# Editing a minibinder against a Halobacteriales TUDOR domain protein

Target sequence: MSDELSPNDLREGMEIELNWSPKGPGSGGTVEGEVTRVWRPEDDVREFTVREERINWNVYTEYRKPPVERVEIGEKDSGDSDPEAQTVGRLERIVLRSQ

Starting binder sequence: NYEEYPVDLKALSDEEQDALMNVQQARRIRRYIRKAPSSGNPAEQYRKIRYLMYLAVQYFRQGLSVEEIVRRIEEEIERQ

Predicted structure:
Amino acid sequence: MSDELSPNDLREGMEIELNWSPKGPGSGGTVEGEVTRVWRPEDDVREFTVREERINWNVYTEYRKPPVERVEIGEKDSGDSDPEAQTVGRLERIVLRSQ
Amino acid sequence: NYEEYPVDLKALSDEEQDALMNVQQARRIRRYIRKAPSSGNPAEQYRKIRYLMYLAVQYFRQGLSVEEIVRRIEEEIERQ
């Protein structure tokens, strides 16, 4: 509650918890990780990424129910690979952990 | 100049949002979207992306399948 953040609060290097609800049948989820990318082409954050070990979690904040997307690292950064992405649910909350 | 954004992404129905996310996750479109901000004027590239998403929503409303929408968006990217 007191540590809840909006996407516009995010900075690279912050350690946060993401909570998402399921898109269809299944459970929601929680992930803790470091914000590694914040995309703000104009005034607002439109997309951000949280790194959890070998997984990037991308959040698309322009939608009313922002999708949370899971992408495994190692395939994304090679210029010639096409990383597989999976939408796991919709953003529920962003919580600050520690600096 | 893509000063107008004729679609409000926050106003999409759940079905429209799901379809649009599937289009965005197509490999070639995803690469275009993620590389565009690093190629000069980020705000202008963002507006181009919003225009492509507007087209995708219009195609969905016309009844096209996600696969056909992807193909058409990829063609539009080639014209850019």

The target is a hypervirulence associated protein TUDOR domain-containing protein from Halobacteriales, and the binder is an 80-residue helical minibinder. All structures and binding effects here are computed rather than measured.

The site spans strands and loops. One target loop presents acidic E62, aromatic Y63, and basic R64 and K65 in succession. The target's strands add aromatic W39 and Y60 and acidic E47 and E69, while another loop carries D82. Each step edits the best design so far, called the template.

## Step 1: Position 13

S to E at position 13 leaves a far weaker predicted binder. Binder S13, in a loop, only grazes target R64. Glutamate might seem suited to that basic neighbour, but the variant cannot be placed reliably, so contacts offer no explanation.

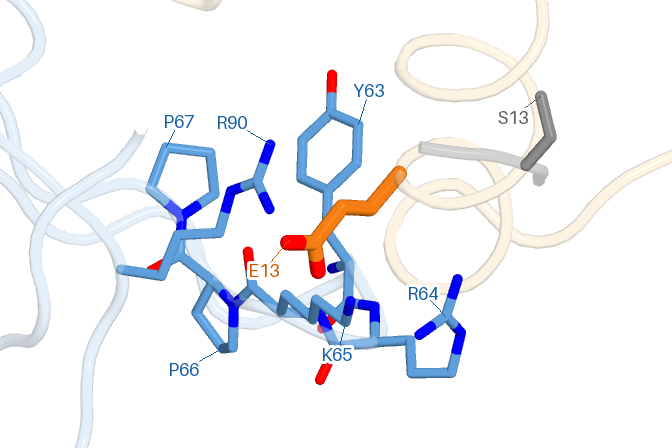
S to E at position 13, overlaid on the template's pose near target R64 and K65, with the old side chain gray, the new orange and target residues blue. Dashes in these pictures mark polar contacts in a single prediction; some don't hold up in repeat predictions, and the text doesn't count them.

## Step 2: Position 12

The variant with L to E at position 12 is expected to bind far more weakly than the template. Binder L12 rests against target Y63, and its backbone hydrogen-bonds to target R64. No dependable arrangement emerges for the variant; a charge plausibly suits that aromatic surface poorly.

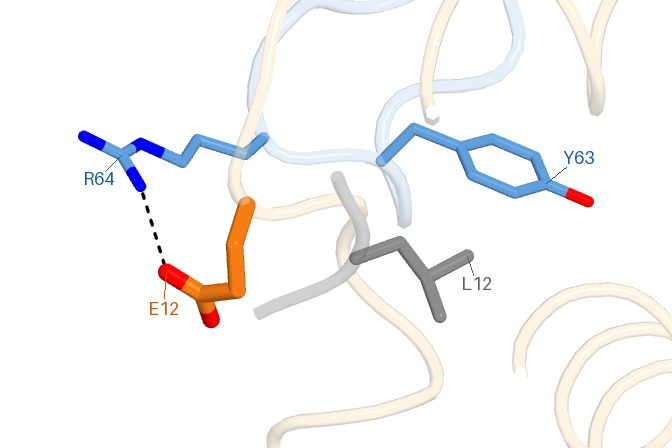
L to E at position 12, beside target Y63 and R64.

## Step 3: Positions 34 and 50

With R to K at position 34 and R to N at position 50, predicted affinity declines. The arginines form salt bridges with target E47 and E62, respectively. The variant's placement is uncertain, and neither edit can be blamed alone.

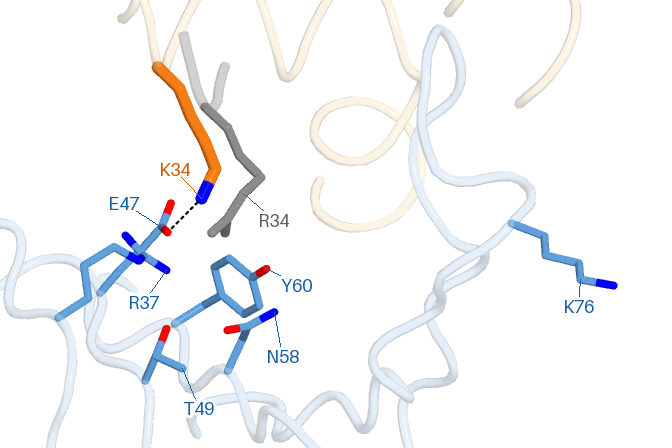
R to K at position 34, near target R37 and E47.

## Step 4: Positions 34 and 46

Take R to Y at position 34 with Y to I at position 46: modelled binding is worse. Binder Y34 trades the bridge to target E47 for contacts with target R37 and Y60. Binder I46 still touches target W39 and P41 but lacks tyrosine's hydrogen bonds to target R46 and E62. Either polar loss could matter.

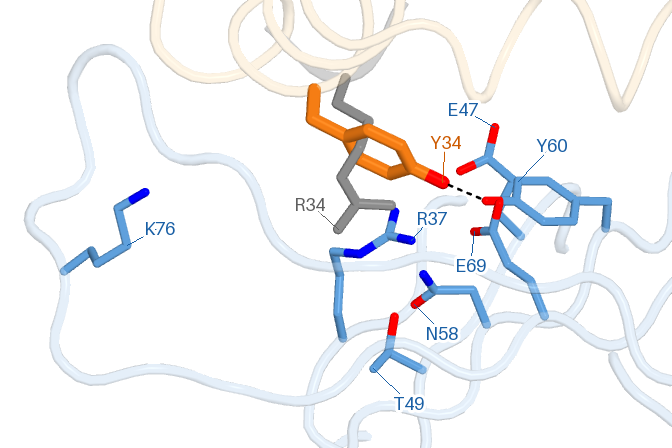
R to Y at position 34, near target R37, E47 and Y60.

## Step 5: Positions 17 and 21

Relative to the template, Q to L at position 17 with M to Y at position 21 makes a poorer predicted binder. Both original residues meet target Y63 from helix 1, and binder M21 also touches target Y60 and P67. A rigid ring may fit there less readily than flexible methionine, though no trustworthy model shows this.

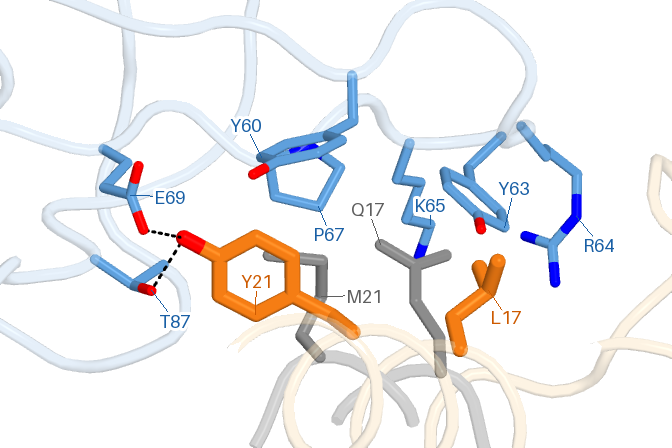
Q to L at position 17 and M to Y at position 21, near target Y60, Y63 and P67.

## Step 6: Position 27

In predicted binding, R to N at position 27 makes the design inferior to the template. This helix 2 position loses contact with target D82. Elsewhere, binder P37 leaves target W39 and binder R50 loses its bridge to target E62, so the cost may be indirect.

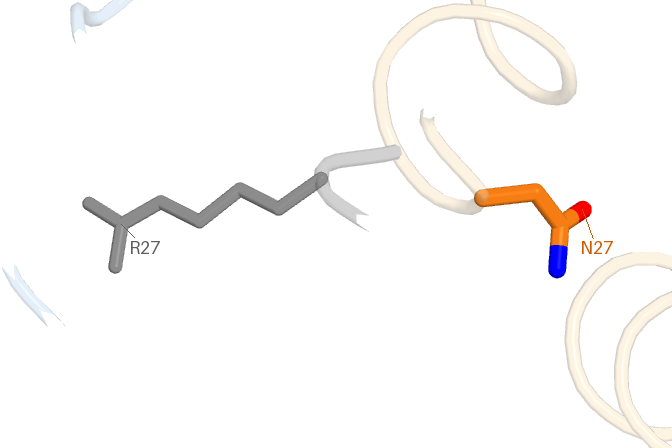
R to N at position 27, with the old binder overlaid on the new pose and no target residue near enough to draw.

## Step 7: Position 31

R to T at position 31 leaves the binder about equally good in the prediction. A salt bridge from helix 2 to target D82 becomes a hydrogen bond, apparently an adequate substitute. The template stays unchanged.

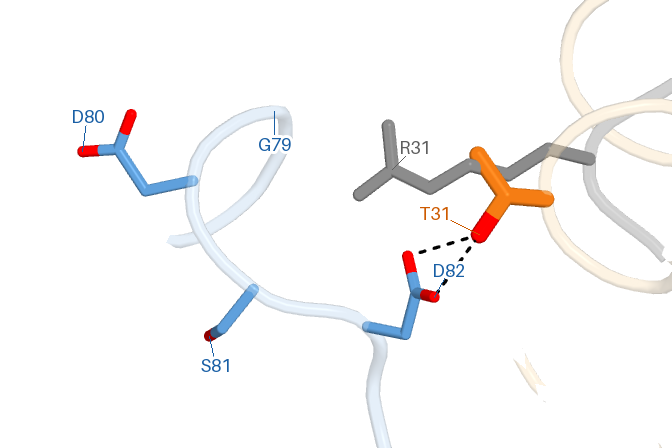
R to T at position 31, beside target D80 and D82.

## Step 8: Positions 30 and 34

The variant with R to F at position 30 and R to D at position 34 is expected to bind more weakly. Bridges to target E69 and E47 disappear; binder F30 finds no lasting partner, and binder D34 touches target W39. Removing positive charge probably suits this acidic patch poorly.

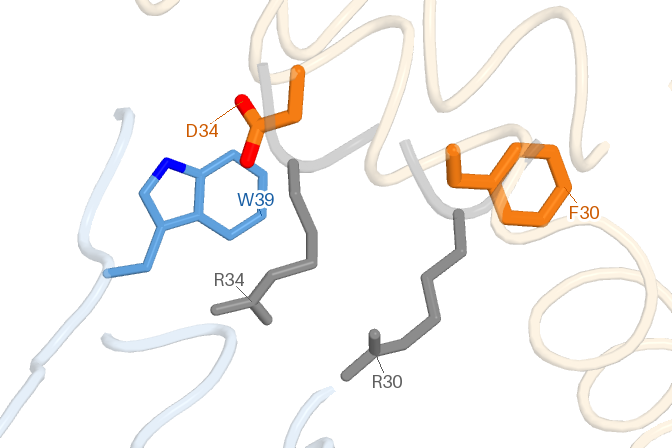
R to F at position 30 and R to D at position 34, with target W39 and the old binder overlaid on the new pose.

## Step 9: Positions 17 and 34

With Q to D at position 17 and R to D at position 34, computed affinity falls sharply. Binder Q17 originally hydrogen-bonds to the backbone of target K65, and binder R34 pairs with target E47. Repulsion from the target's acids is possible, but the variant's contacts are unresolved.

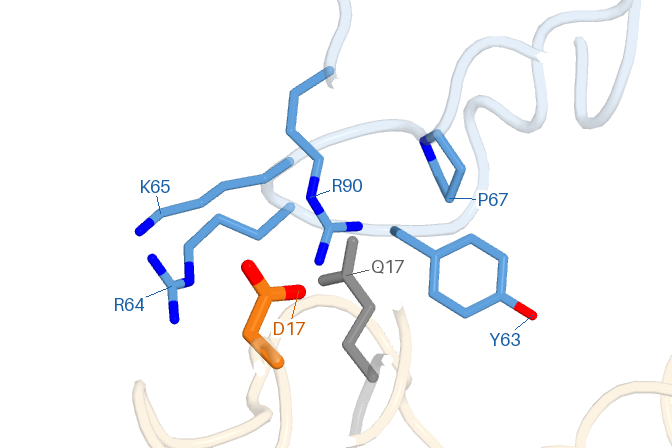
Q to D at position 17, near target Y63 and K65.

## Step 10: Positions 17 and 50

Consider Q to A at position 17 with R to Q at position 50: predicted binding is better. Binder A17 keeps target Y63 but loses target K65, while binder Q50, in helix 3, merely brushes its former salt-bridge partner, target E62. These losses do not explain the gain. Both edits enter the template.

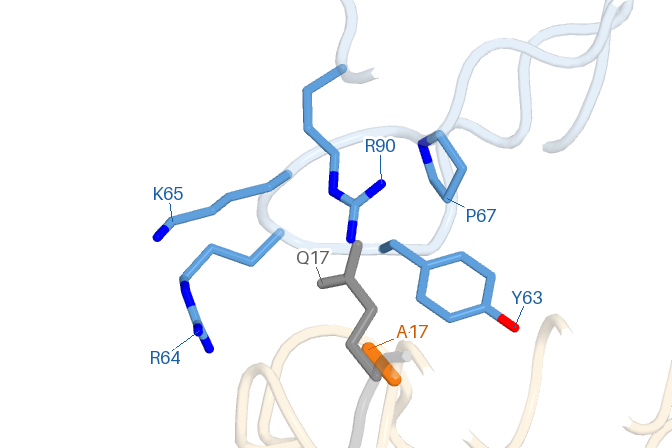
Q to A at position 17, near target Y63 and K65.

## Step 11: Position 37

Relative to the template, P to K at position 37 makes a better predicted binder. This helix 2 position retains contact with target W39 and gains a salt bridge to target E47. Lysine plausibly serves both, offering a hydrocarbon stem to the ring and a charged tip to the acid. The edit is kept.

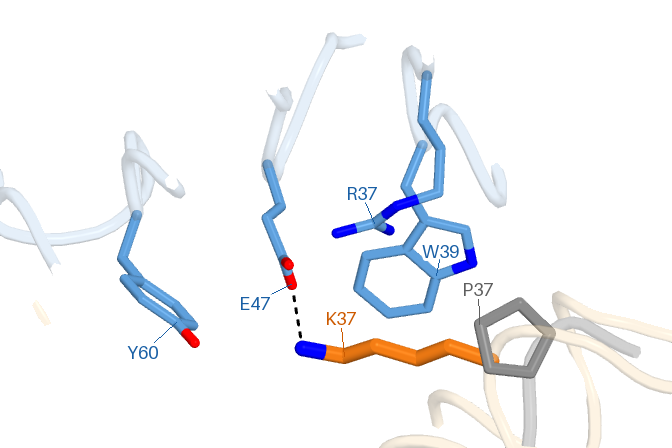
P to K at position 37, beside target W39 and E47.

## Step 12: Position 27

In modelled binding, R to G at position 27 puts the design on par with the template. The arginine's salt bridge to target D82, present in this template, vanishes and so appears dispensable. The edit is not adopted here.

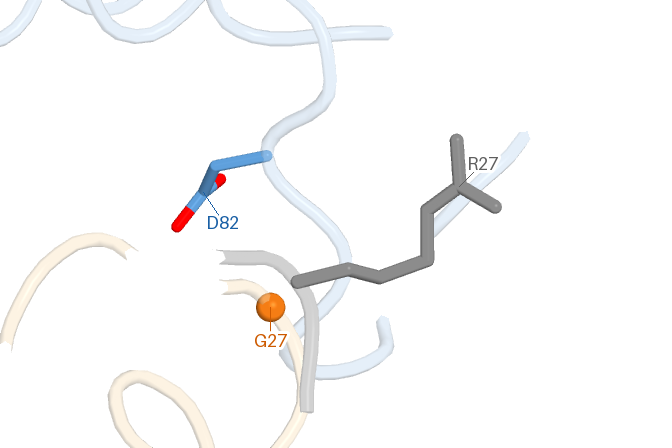
R to G at position 27, beside target D82.

## Step 13: Positions 27 and 37

R to E at position 27 with K to L at position 37 leaves a weaker predicted binder. Binder E27 scarcely reaches target S81, and binder L37 keeps target W39 but cannot pair with target E47. Both edits plausibly worsen the charge match.

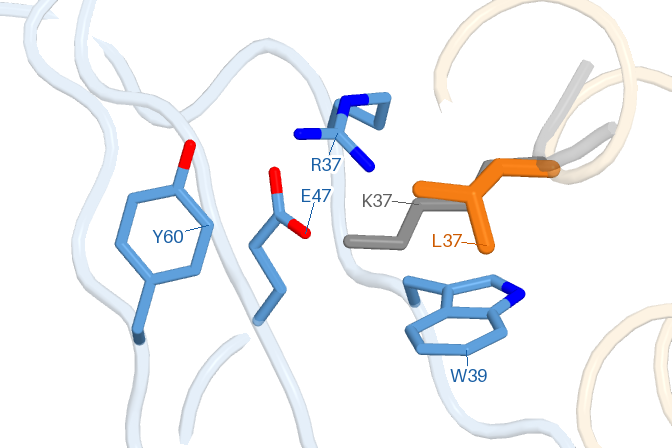
K to L at position 37, beside target W39 and E47.

## Step 14: Positions 9, 20, 30 and 37

The variant combining L to F at position 9, L to H at position 20, R to F at position 30 and K to L at position 37 is expected to bind far more weakly. The original leucines lie against target Y63, while the basic residues pair with target E69 and E47. Without a credible model of the complex, the effects cannot be traced.

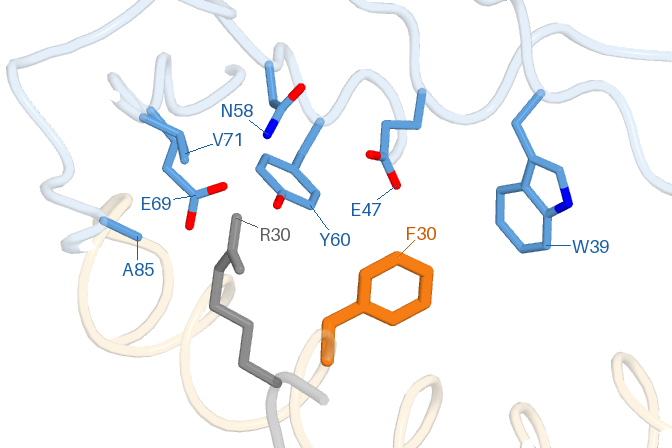
R to F at position 30, overlaid on the template's pose near target E69 and A85.

## Step 15: Positions 10, 17, 32 and 42

With K to D at position 10, A to M at position 17, Y to F at position 32 and P to S at position 42, predicted affinity drops steeply. Binder D10 gains hydrogen bonds with target R64, and binder M17 reaches target P67. Binder F32 has no stable partner, and binder S42 keeps target P41. These contacts do not account for the drop.

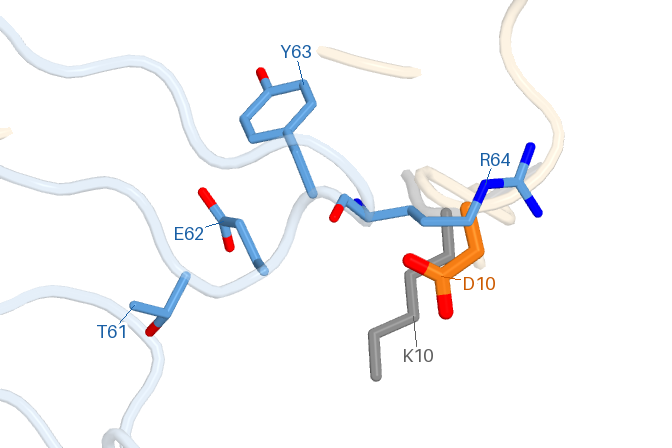
K to D at position 10, near target E62 and R64.

## Step 16: Positions 17 and 37

Take A to E at position 17 with K to R at position 37: computed binding is far worse. Yet binder E17 gains a bridge to target R90, and binder R37 pairs with target E47 and E62. The contacts leave this unexplained; extra salt bridges need not improve a design.

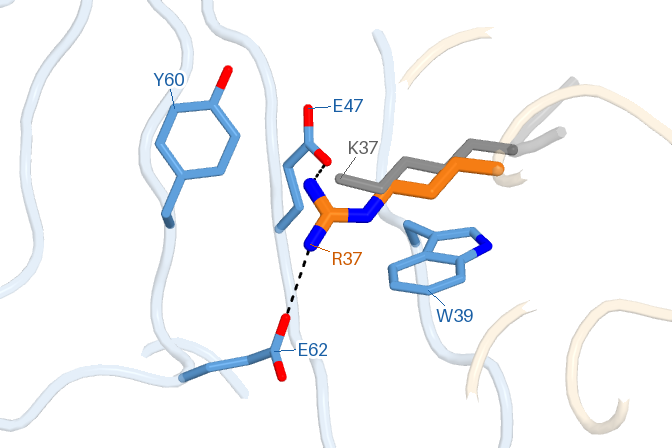
K to R at position 37, near target W39, E47 and E62.

## Step 17: Positions 9, 13, 27 and 53

Relative to the template, L to I at position 9, S to T at position 13, R to G at position 27 and M to K at position 53 make a better predicted binder. Binder I9 keeps target E62 and Y63, binder T13 skims target R64, and binder G27 gives up target D82. Binder K53, in helix 3, bridges to target E62 where methionine had no regular partner. That may help, though its effect is not isolated. All four edits are kept.

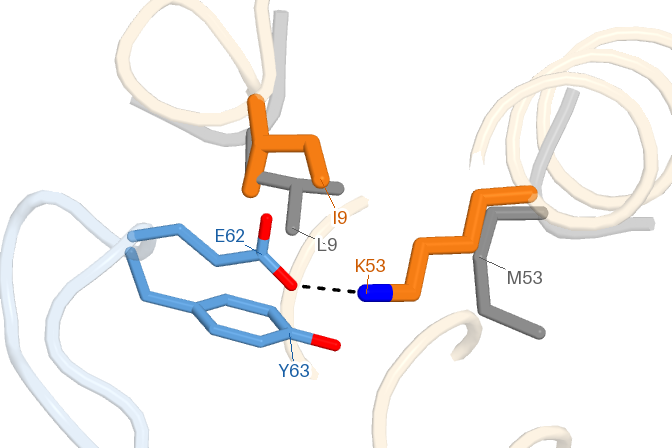
L to I at position 9 and M to K at position 53, beside target E62 and Y63.

## What this target wants

The best design combines steps 10, 11 and 17 and is predicted to bind far better than the start.

Final sequence: NYEEYPVDIKALTDEEADALMNVQQAGRIRRYIRKAKSSGNPAEQYRKIQYLKYLAVQYFRQGLSVEEIVRRIEEEIERQ

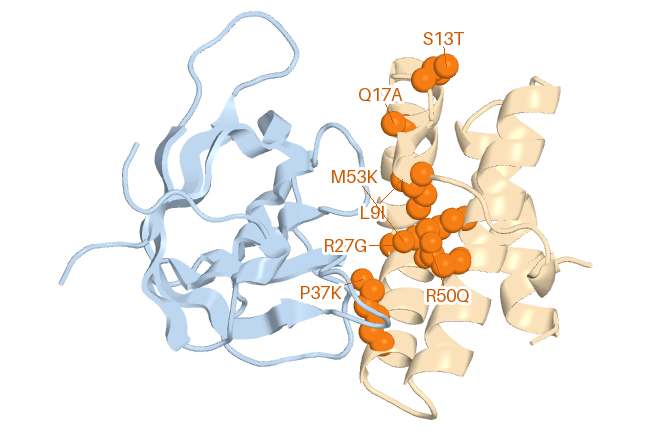
The final complex, with the target pale blue, the binder pale orange and side chains that differ from the start as orange spheres.

The predictions favor nonpolar side chains around target Y63, supplied by binder I9, A17, L20 and M21, with leucine retained at position 12. Binder Y46 covers target W39 and P41. Binder D14 and D18 pair with basic target residues, and binder Q24 and Q25 supply hydrogen bonds, though these four are untested.

They also favor positive charge facing the target's acids. In the final model, binder R30 meets target E69 and D82, binder R34 meets target D82, and binder K53 meets target E62. Binder K37, spanning target W39 and E47, is the only improvement isolated by a single edit. Binder position 27 tolerates glycine, and position 31 threonine.

The predictions disfavor glutamate at binder positions 12 and 13 and asparagine at 27. Combined edits also argue, less directly, against acidic or large hydrophobic residues at 17 and against replacing binder R30, R34 or K37.